A binder for this site on the DUF2188 domain-containing protein from Archangium faced a surface of mixed chemistry. The target's helical face carried arginines and histidines, while the neighboring strands set acidic side chains beside aliphatic and aromatic ones. The binder was an antibody Fv, and all structures and effects described here came from computation, with no experimental confirmation.

Target sequence: MSLAIRKESELREVEEATGRRWVIVAADGKGWYVRLEGRRGLDRFPNVTQAIHRGRRLAHQHKPSGLVVRYTDGEEEESCYEPAVSP

Starting Fv: VH: EVQLVQSGAEVKKPGSSVKVSCKASGGSFSDYAFSWVRQAPGQGLEWMGGIIFGLGETNYAQKFQGRVTITADESTSTAYMELSSLRSEDTAVYYCARFNVGSDDDNDNVVSWGQGTLVTVSS VL: NFMLTQPHSVSESPGKTVTISCTRSSGSIGRYDLYWYQQRPGSAPTTVIYRDKKRPSGVPDRFSGSIDSSSNSASLTISGLKTEDEADYYCQSLLSIKPRWVFGGGTKLTVL

Here is the predicted structure of the unmutated complex.
């Protein structure tokens, strides 16, 4: 399942349909921020590397999850994180 | 500054496997990534894959998918790379490198390199 | 996915200045931190520039890094060239969601 370039309300609707938690990493005029769907507030970081790592950590903590990174050049990337499966 | 010490050189036969270790000493960063990079004689640096300590997330270059396994033992701060089904073209120096994914210290050398491990594959 | 393209070789005389380019094929070069590594023959690589333009401790200030958004490239500039600067130089970028390393093809610097 893949979601790219969605409003917050649209991401919530997809989460409800799939049971997947979403983590958003993006930049604004104050720097980079990380937001976990369904949790109040956001964390801020001065650079994209720190923000993505925080987002990656959150995604691993809340599997099944997704991580969306919205870059300042208008591009987006996403990845999904699944619970571990037995071999 | 973190020091990375790799296991010693190995001579292997085609079809066998090799497992190289990379132990980090010094530094106590909460999260960091290890990458494995090889360099065949006369060639450039080639990324093989990596692992994020603490998260266990691995990523492999497409060329090595299915032949390489990267693991970590967090209790000993050691990363491992195992390459199977060895061929003569796998003869190379294998480097580990460490990137602190959570650090923003201006004095921090974000990427540290191990000394390299020569793996020679010959009959 | 993207590529980082470097010239195969560059050369310059001692005391002069050389610039080695690293061009990203797609997506902004400034999207992620860019690194430069020096590798002398027979030695492991060492970091000479991290996070685009920062120097690790012990790296001389004649090494500098820069980003040019208009050409979508990074540059390593070495001024006051010395014979010990003769080495291979690699740029490298870190990708986002999946921690992937992408190296440039390397540039052999000859100091004549």

Binder residues are labeled heavy or light, and numbering runs sequentially along each chain. Each variant was made from the parent sequence, meaning the best design up to that point.

Heavy V101→L lengthened a CDR-H3 side chain that rested against target H53. The variant's predicted engagement with the target intensified, and it became the parent sequence. Leucine kept the same partner, so its extra carbon may simply have covered the histidine ring better.

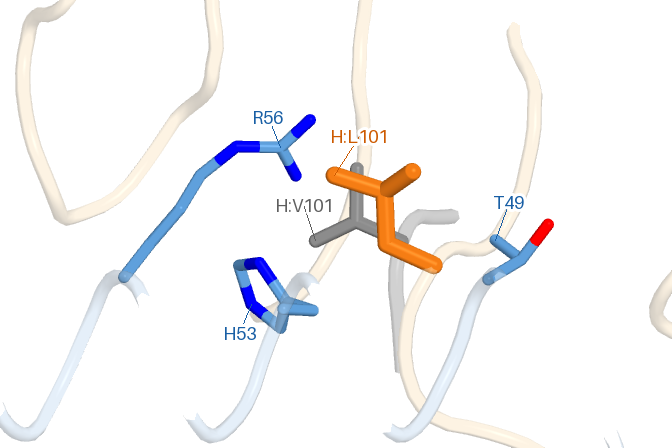
Heavy V101→L near target T49, H53 and R56, with the old side chain gray, the new one orange and target residues blue. Only one of the repeated predictions is pictured each time, with dashes for its possible hydrogen bonds; only those that persist from model to model count as bonds in the text.

Heavy L101→S was paired with light R31→N. The leucine had touched target H53, while the CDR-L1 arginine lay against target Y71 and E75 and formed a salt bridge with D73. Taken together, the mutations appeared to disfavor binding in the model and were dropped. Serine only grazed target T49 and H53, whereas asparagine kept the Y71 contact and hydrogen-bonded to D73 and E75. Lost nonpolar contact, lost charge pairing or both could have been responsible.

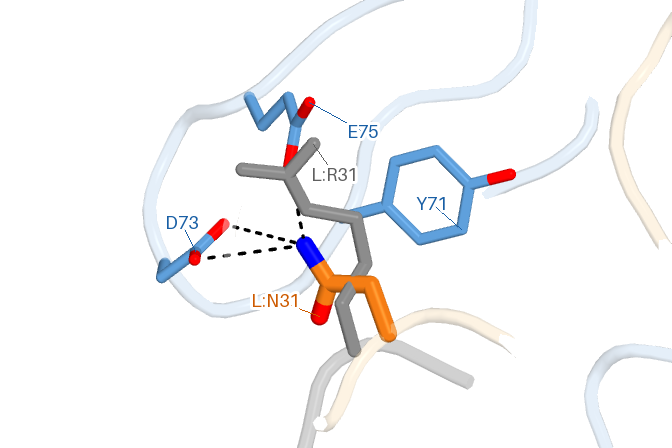
Light R31→N near target Y71, D73 and E75.

Heavy L55→S was tried in CDR-H2, where leucine leaned on target R56 and H60. Binding dropped, per the model, so leucine stayed. Serine made only glancing contact with target H60, and was probably too short and polar to cover the arginine's carbon chain and the histidine ring.

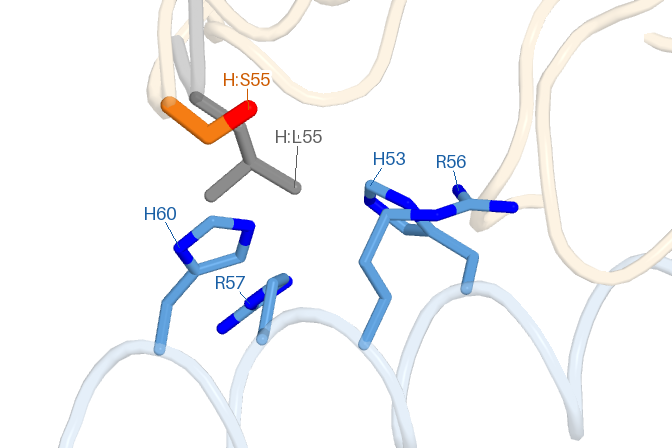
Heavy L55→S near target H53, R56, R57 and H60.

Heavy E57→A removed a CDR-H2 carboxylate that formed a salt bridge with target R56 and a hydrogen bond with H60. Carrying alanine, the binder was predicted to bind far worse than the parent sequence. It could not be placed reliably on the target, so there were no new contacts to interpret, but a methyl group could have supplied neither polar interaction.

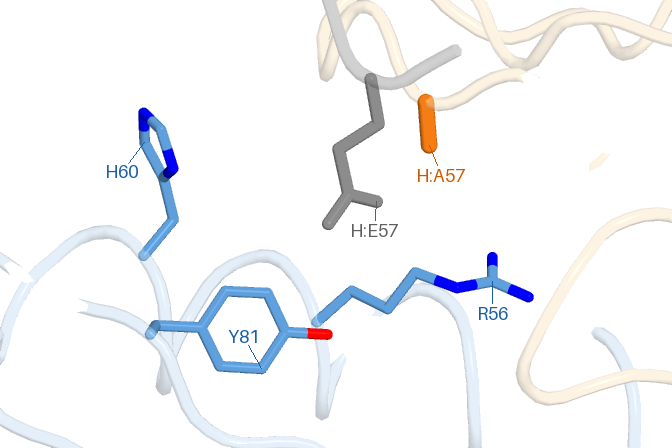
Heavy E57→A near target R56, H60 and Y81.

Heavy E57→M replaced the same glutamate, this time alongside light I97→K in CDR-L3, where isoleucine sat against target L67, V69, E77, E78 and S79. When the pair was modeled, the complex was strongly destabilized, and no dependable arrangement emerged. Methionine lacked the carboxylate and lysine brought a charge to a partly nonpolar patch, so either might have done the damage.

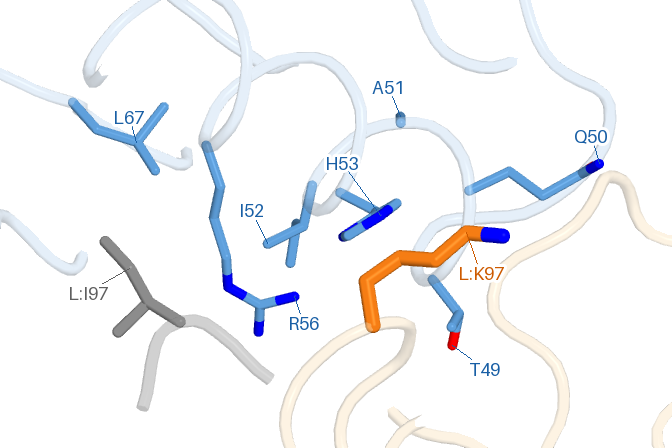
Light I97→K, with the variant laid onto the earlier design's pose, near target residues including I52, H53, R56 and L67.

Light I97→Y put an aromatic ring in place of the isoleucine on those target strands. Predicted affinity went down, and the parent sequence was kept. Tyrosine touched target I52, L67, V69, E77 and E78, and made hydrogen bonds involving R56, E78 and S79. These contacts did not explain the decline, though the larger, flatter side chain may have fitted less comfortably. Additional hydrogen bonds need not help, since polar groups must give up water to form them.

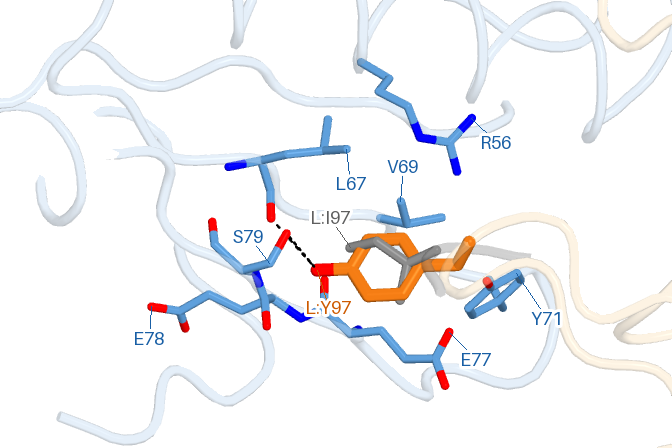
Light I97→Y near target R56, L67, V69, Y71, E77, E78 and S79.

Light I97→R introduced a long, positive side chain where isoleucine met both aliphatic and acidic target residues. The variant's predicted engagement faded sharply, and its position on the target was uncertain. Although target E77 and E78 were potential charge partners, the cost of pressing a guanidinium group against L67 and V69 plausibly outweighed any attraction.

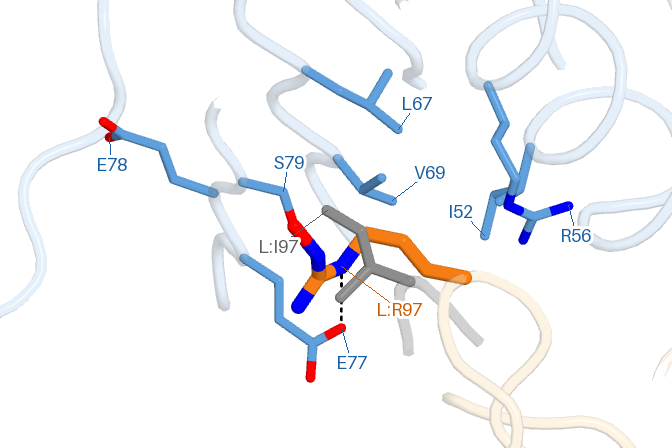
Light I97→R near target I52, R56, L67, V69, E77, E78 and S79.

Heavy D31→Y changed a CDR-H1 aspartate that touched and hydrogen-bonded to target H53 and formed a salt bridge with R57. Taken on its own, the mutation appeared to strongly disfavor binding in the model. Tyrosine merely brushed target H53, suggesting that the ring was a poor substitute for a short acid beside this basic helix.

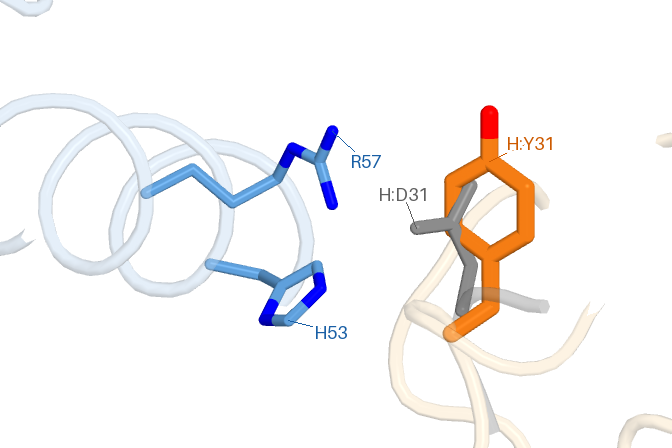
Heavy D31→Y near target H53 and R57.

Heavy L101→N was tried with light D33→E. The leucine had covered target H53, and the CDR-L1 aspartate scarcely reached target T49 in the parent sequence. Binding dropped steeply, per the model, leaving no trustworthy picture of the complex. A polar residue at heavy 101 had again accompanied a loss, but again a second mutation prevented assigning the cause.

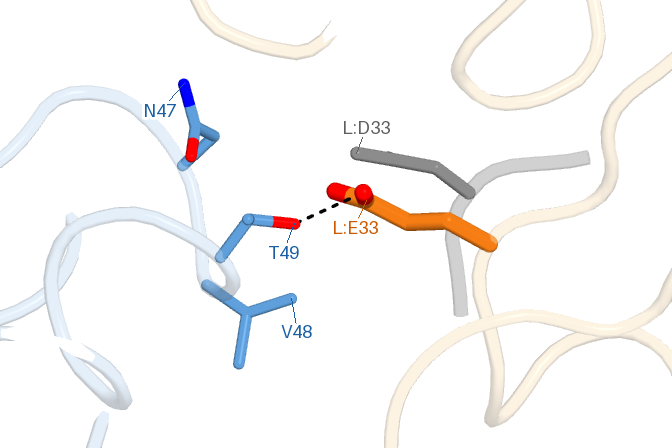
Light D33→E near target N47, V48 and T49.

Heavy D31→F exchanged the aspartate that engaged target H53 and R57 for a nonpolar ring. Carrying it, the binder was expected to bind far worse than the parent sequence. Phenylalanine lay against both target residues, but without the hydrogen bond or salt bridge. Read alongside the tyrosine result, this suggested that contact alone could not replace the aspartate's polar chemistry.

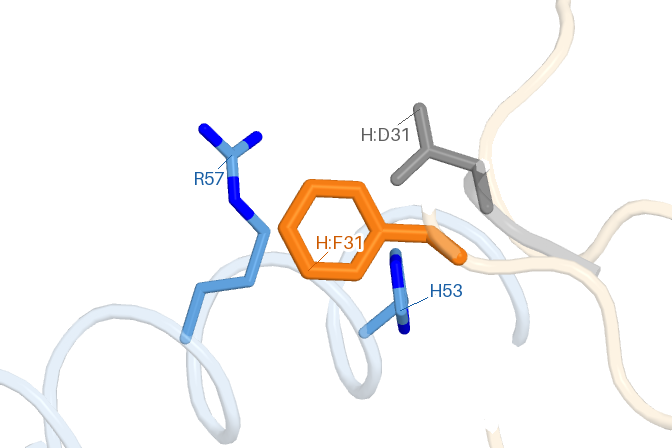
Heavy D31→F near target H53 and R57.

Heavy L101→I moved the branch point of the side chain resting on target H53. When it was modeled, the complex was destabilized, so leucine was retained. Isoleucine still touched the histidine, and the contacts offered no clear explanation. Valine and isoleucine both branch next to the backbone and both ranked below leucine, hinting that shape mattered beyond hydrophobicity.

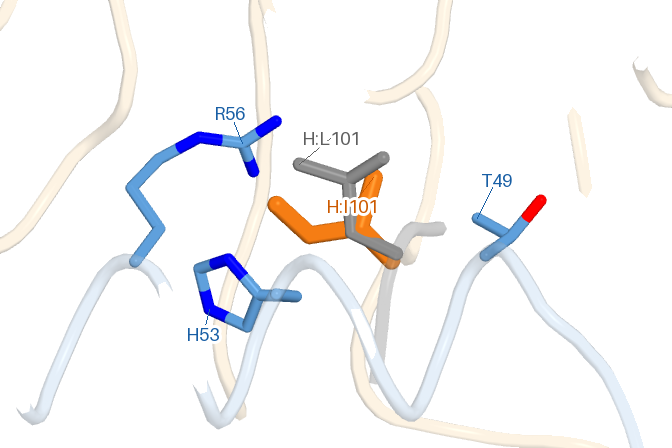
Heavy L101→I near target T49, H53 and R56.

Light D33→F came with light R100→G in CDR-L3. The aspartate had only skimmed target T49, and the arginine had no persistent target contact. Predicted affinity went up, and both mutations entered the parent sequence. Phenylalanine settled against target N47, while glycine made no regular contact. Elsewhere, heavy E57 gained contact with target Y81 but lost its salt bridge to R56, light Y32 gained a hydrogen bond to target Y71, and a backbone hydrogen bond to target R56 passed from light S96 to light I97. The new ring, a more flexible loop or both might have helped.

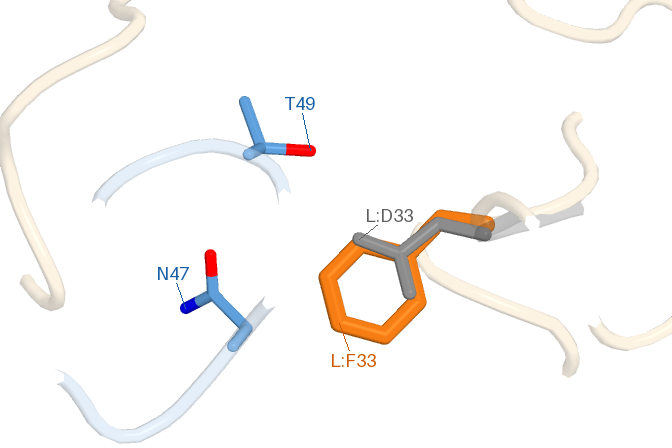
Light D33→F near target N47 and T49.

Light I97→V trimmed the isoleucine that spanned target L67, V69, E77, E78 and S79. The variant's predicted engagement faded, and isoleucine stayed. Valine preserved the backbone hydrogen bonds to target R56 and E77 but no longer reached E78 or S79, and light R31 lost contact with target E75. The shorter side chain probably left the patch incompletely covered.

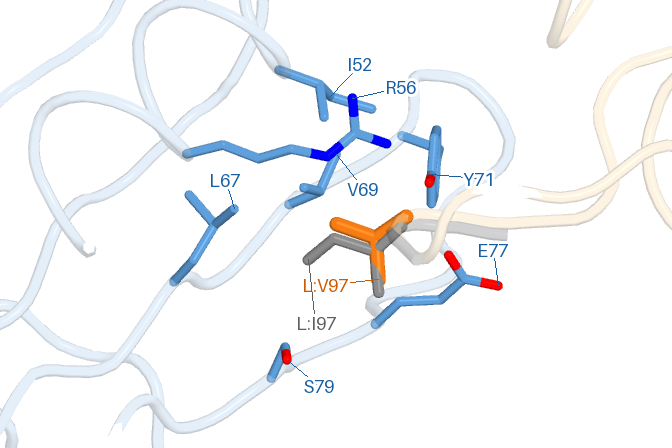
Light I97→V near target I52, R56, L67, V69, Y71, E77 and S79.

Light S96→H enlarged the adjacent serine, which had only marginal contact with target R56 and E77. Taken on its own, the mutation appeared to disfavor modeled binding and was not kept. Histidine made a backbone hydrogen bond to target R56, which did not account for the loss. Its bulk may have been awkward for the loop.

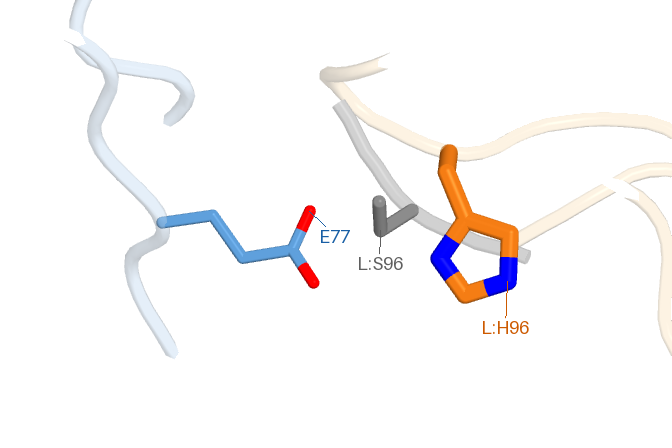
Light S96→H near target E77.

Heavy A33→L was tried at a CDR-H1 position with no lasting target contact. Binding rose, per the model, and the mutation was kept. Leucine likewise made no consistent contact, but light L94 now met target T49, while light Y32 lost a hydrogen bond to target E77. The benefit was presumably indirect, perhaps through better packing among the binder's own loops.

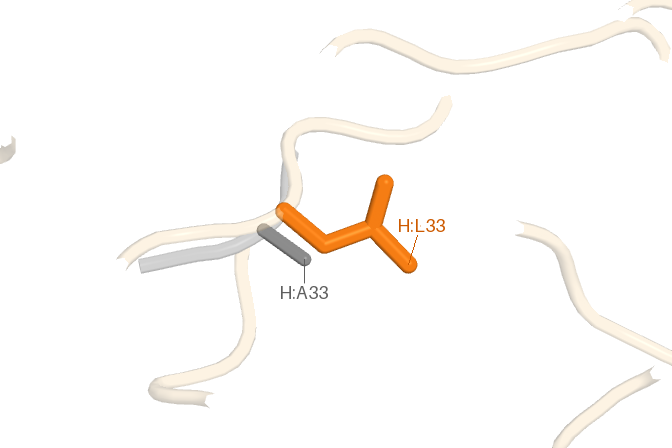
Heavy A33→L, with no target residue close enough to be drawn.

The best design overall carried heavy A33→L and V101→L together with light D33→F and R100→G. It was predicted to bind far better than the starting Fv, and its interface was modeled with confidence.

Final Fv: VH: EVQLVQSGAEVKKPGSSVKVSCKASGGSFSDYLFSWVRQAPGQGLEWMGGIIFGLGETNYAQKFQGRVTITADESTSTAYMELSSLRSEDTAVYYCARFNLGSDDDNDNVVSWGQGTLVTVSS VL: NFMLTQPHSVSESPGKTVTISCTRSSGSIGRYFLYWYQQRPGSAPTTVIYRDKKRPSGVPDRFSGSIDSSSNSASLTISGLKTEDEADYYCQSLLSIKPGWVFGGGTKLTVL

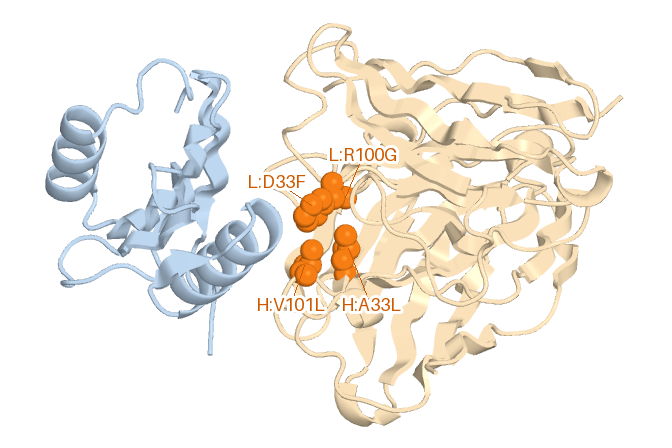
The whole final complex, with the target pale blue, the binder pale orange and side chains that differ from the start as orange spheres.

Along the target's helix, the predictions favored acids interspersed with leucines. Heavy D31 hydrogen-bonded to target H53, and heavy E57 to target H60 and Y81. Neither retained its salt bridge in the final complex, so their value may have lain as much in hydrogen bonding as in charge. Heavy L55 covered target R56, R57 and H60, and heavy L101 suited target H53 better than valine or isoleucine did.

On the target's strands, the predictions favored a medium-sized aliphatic residue at light 97, where isoleucine outranked valine, tyrosine and especially arginine. Light R31 and Y32 held the region around target Y71 and D73, though neither was varied alone. Phenylalanine at light 33 and glycine at light 100 were favored as a pair, and leucine at heavy 33 as apparent support behind the interface. The predictions argued against aromatic rings at heavy 31, removing the acid at heavy 57, shrinking heavy 55 to serine and enlarging light 96 to histidine.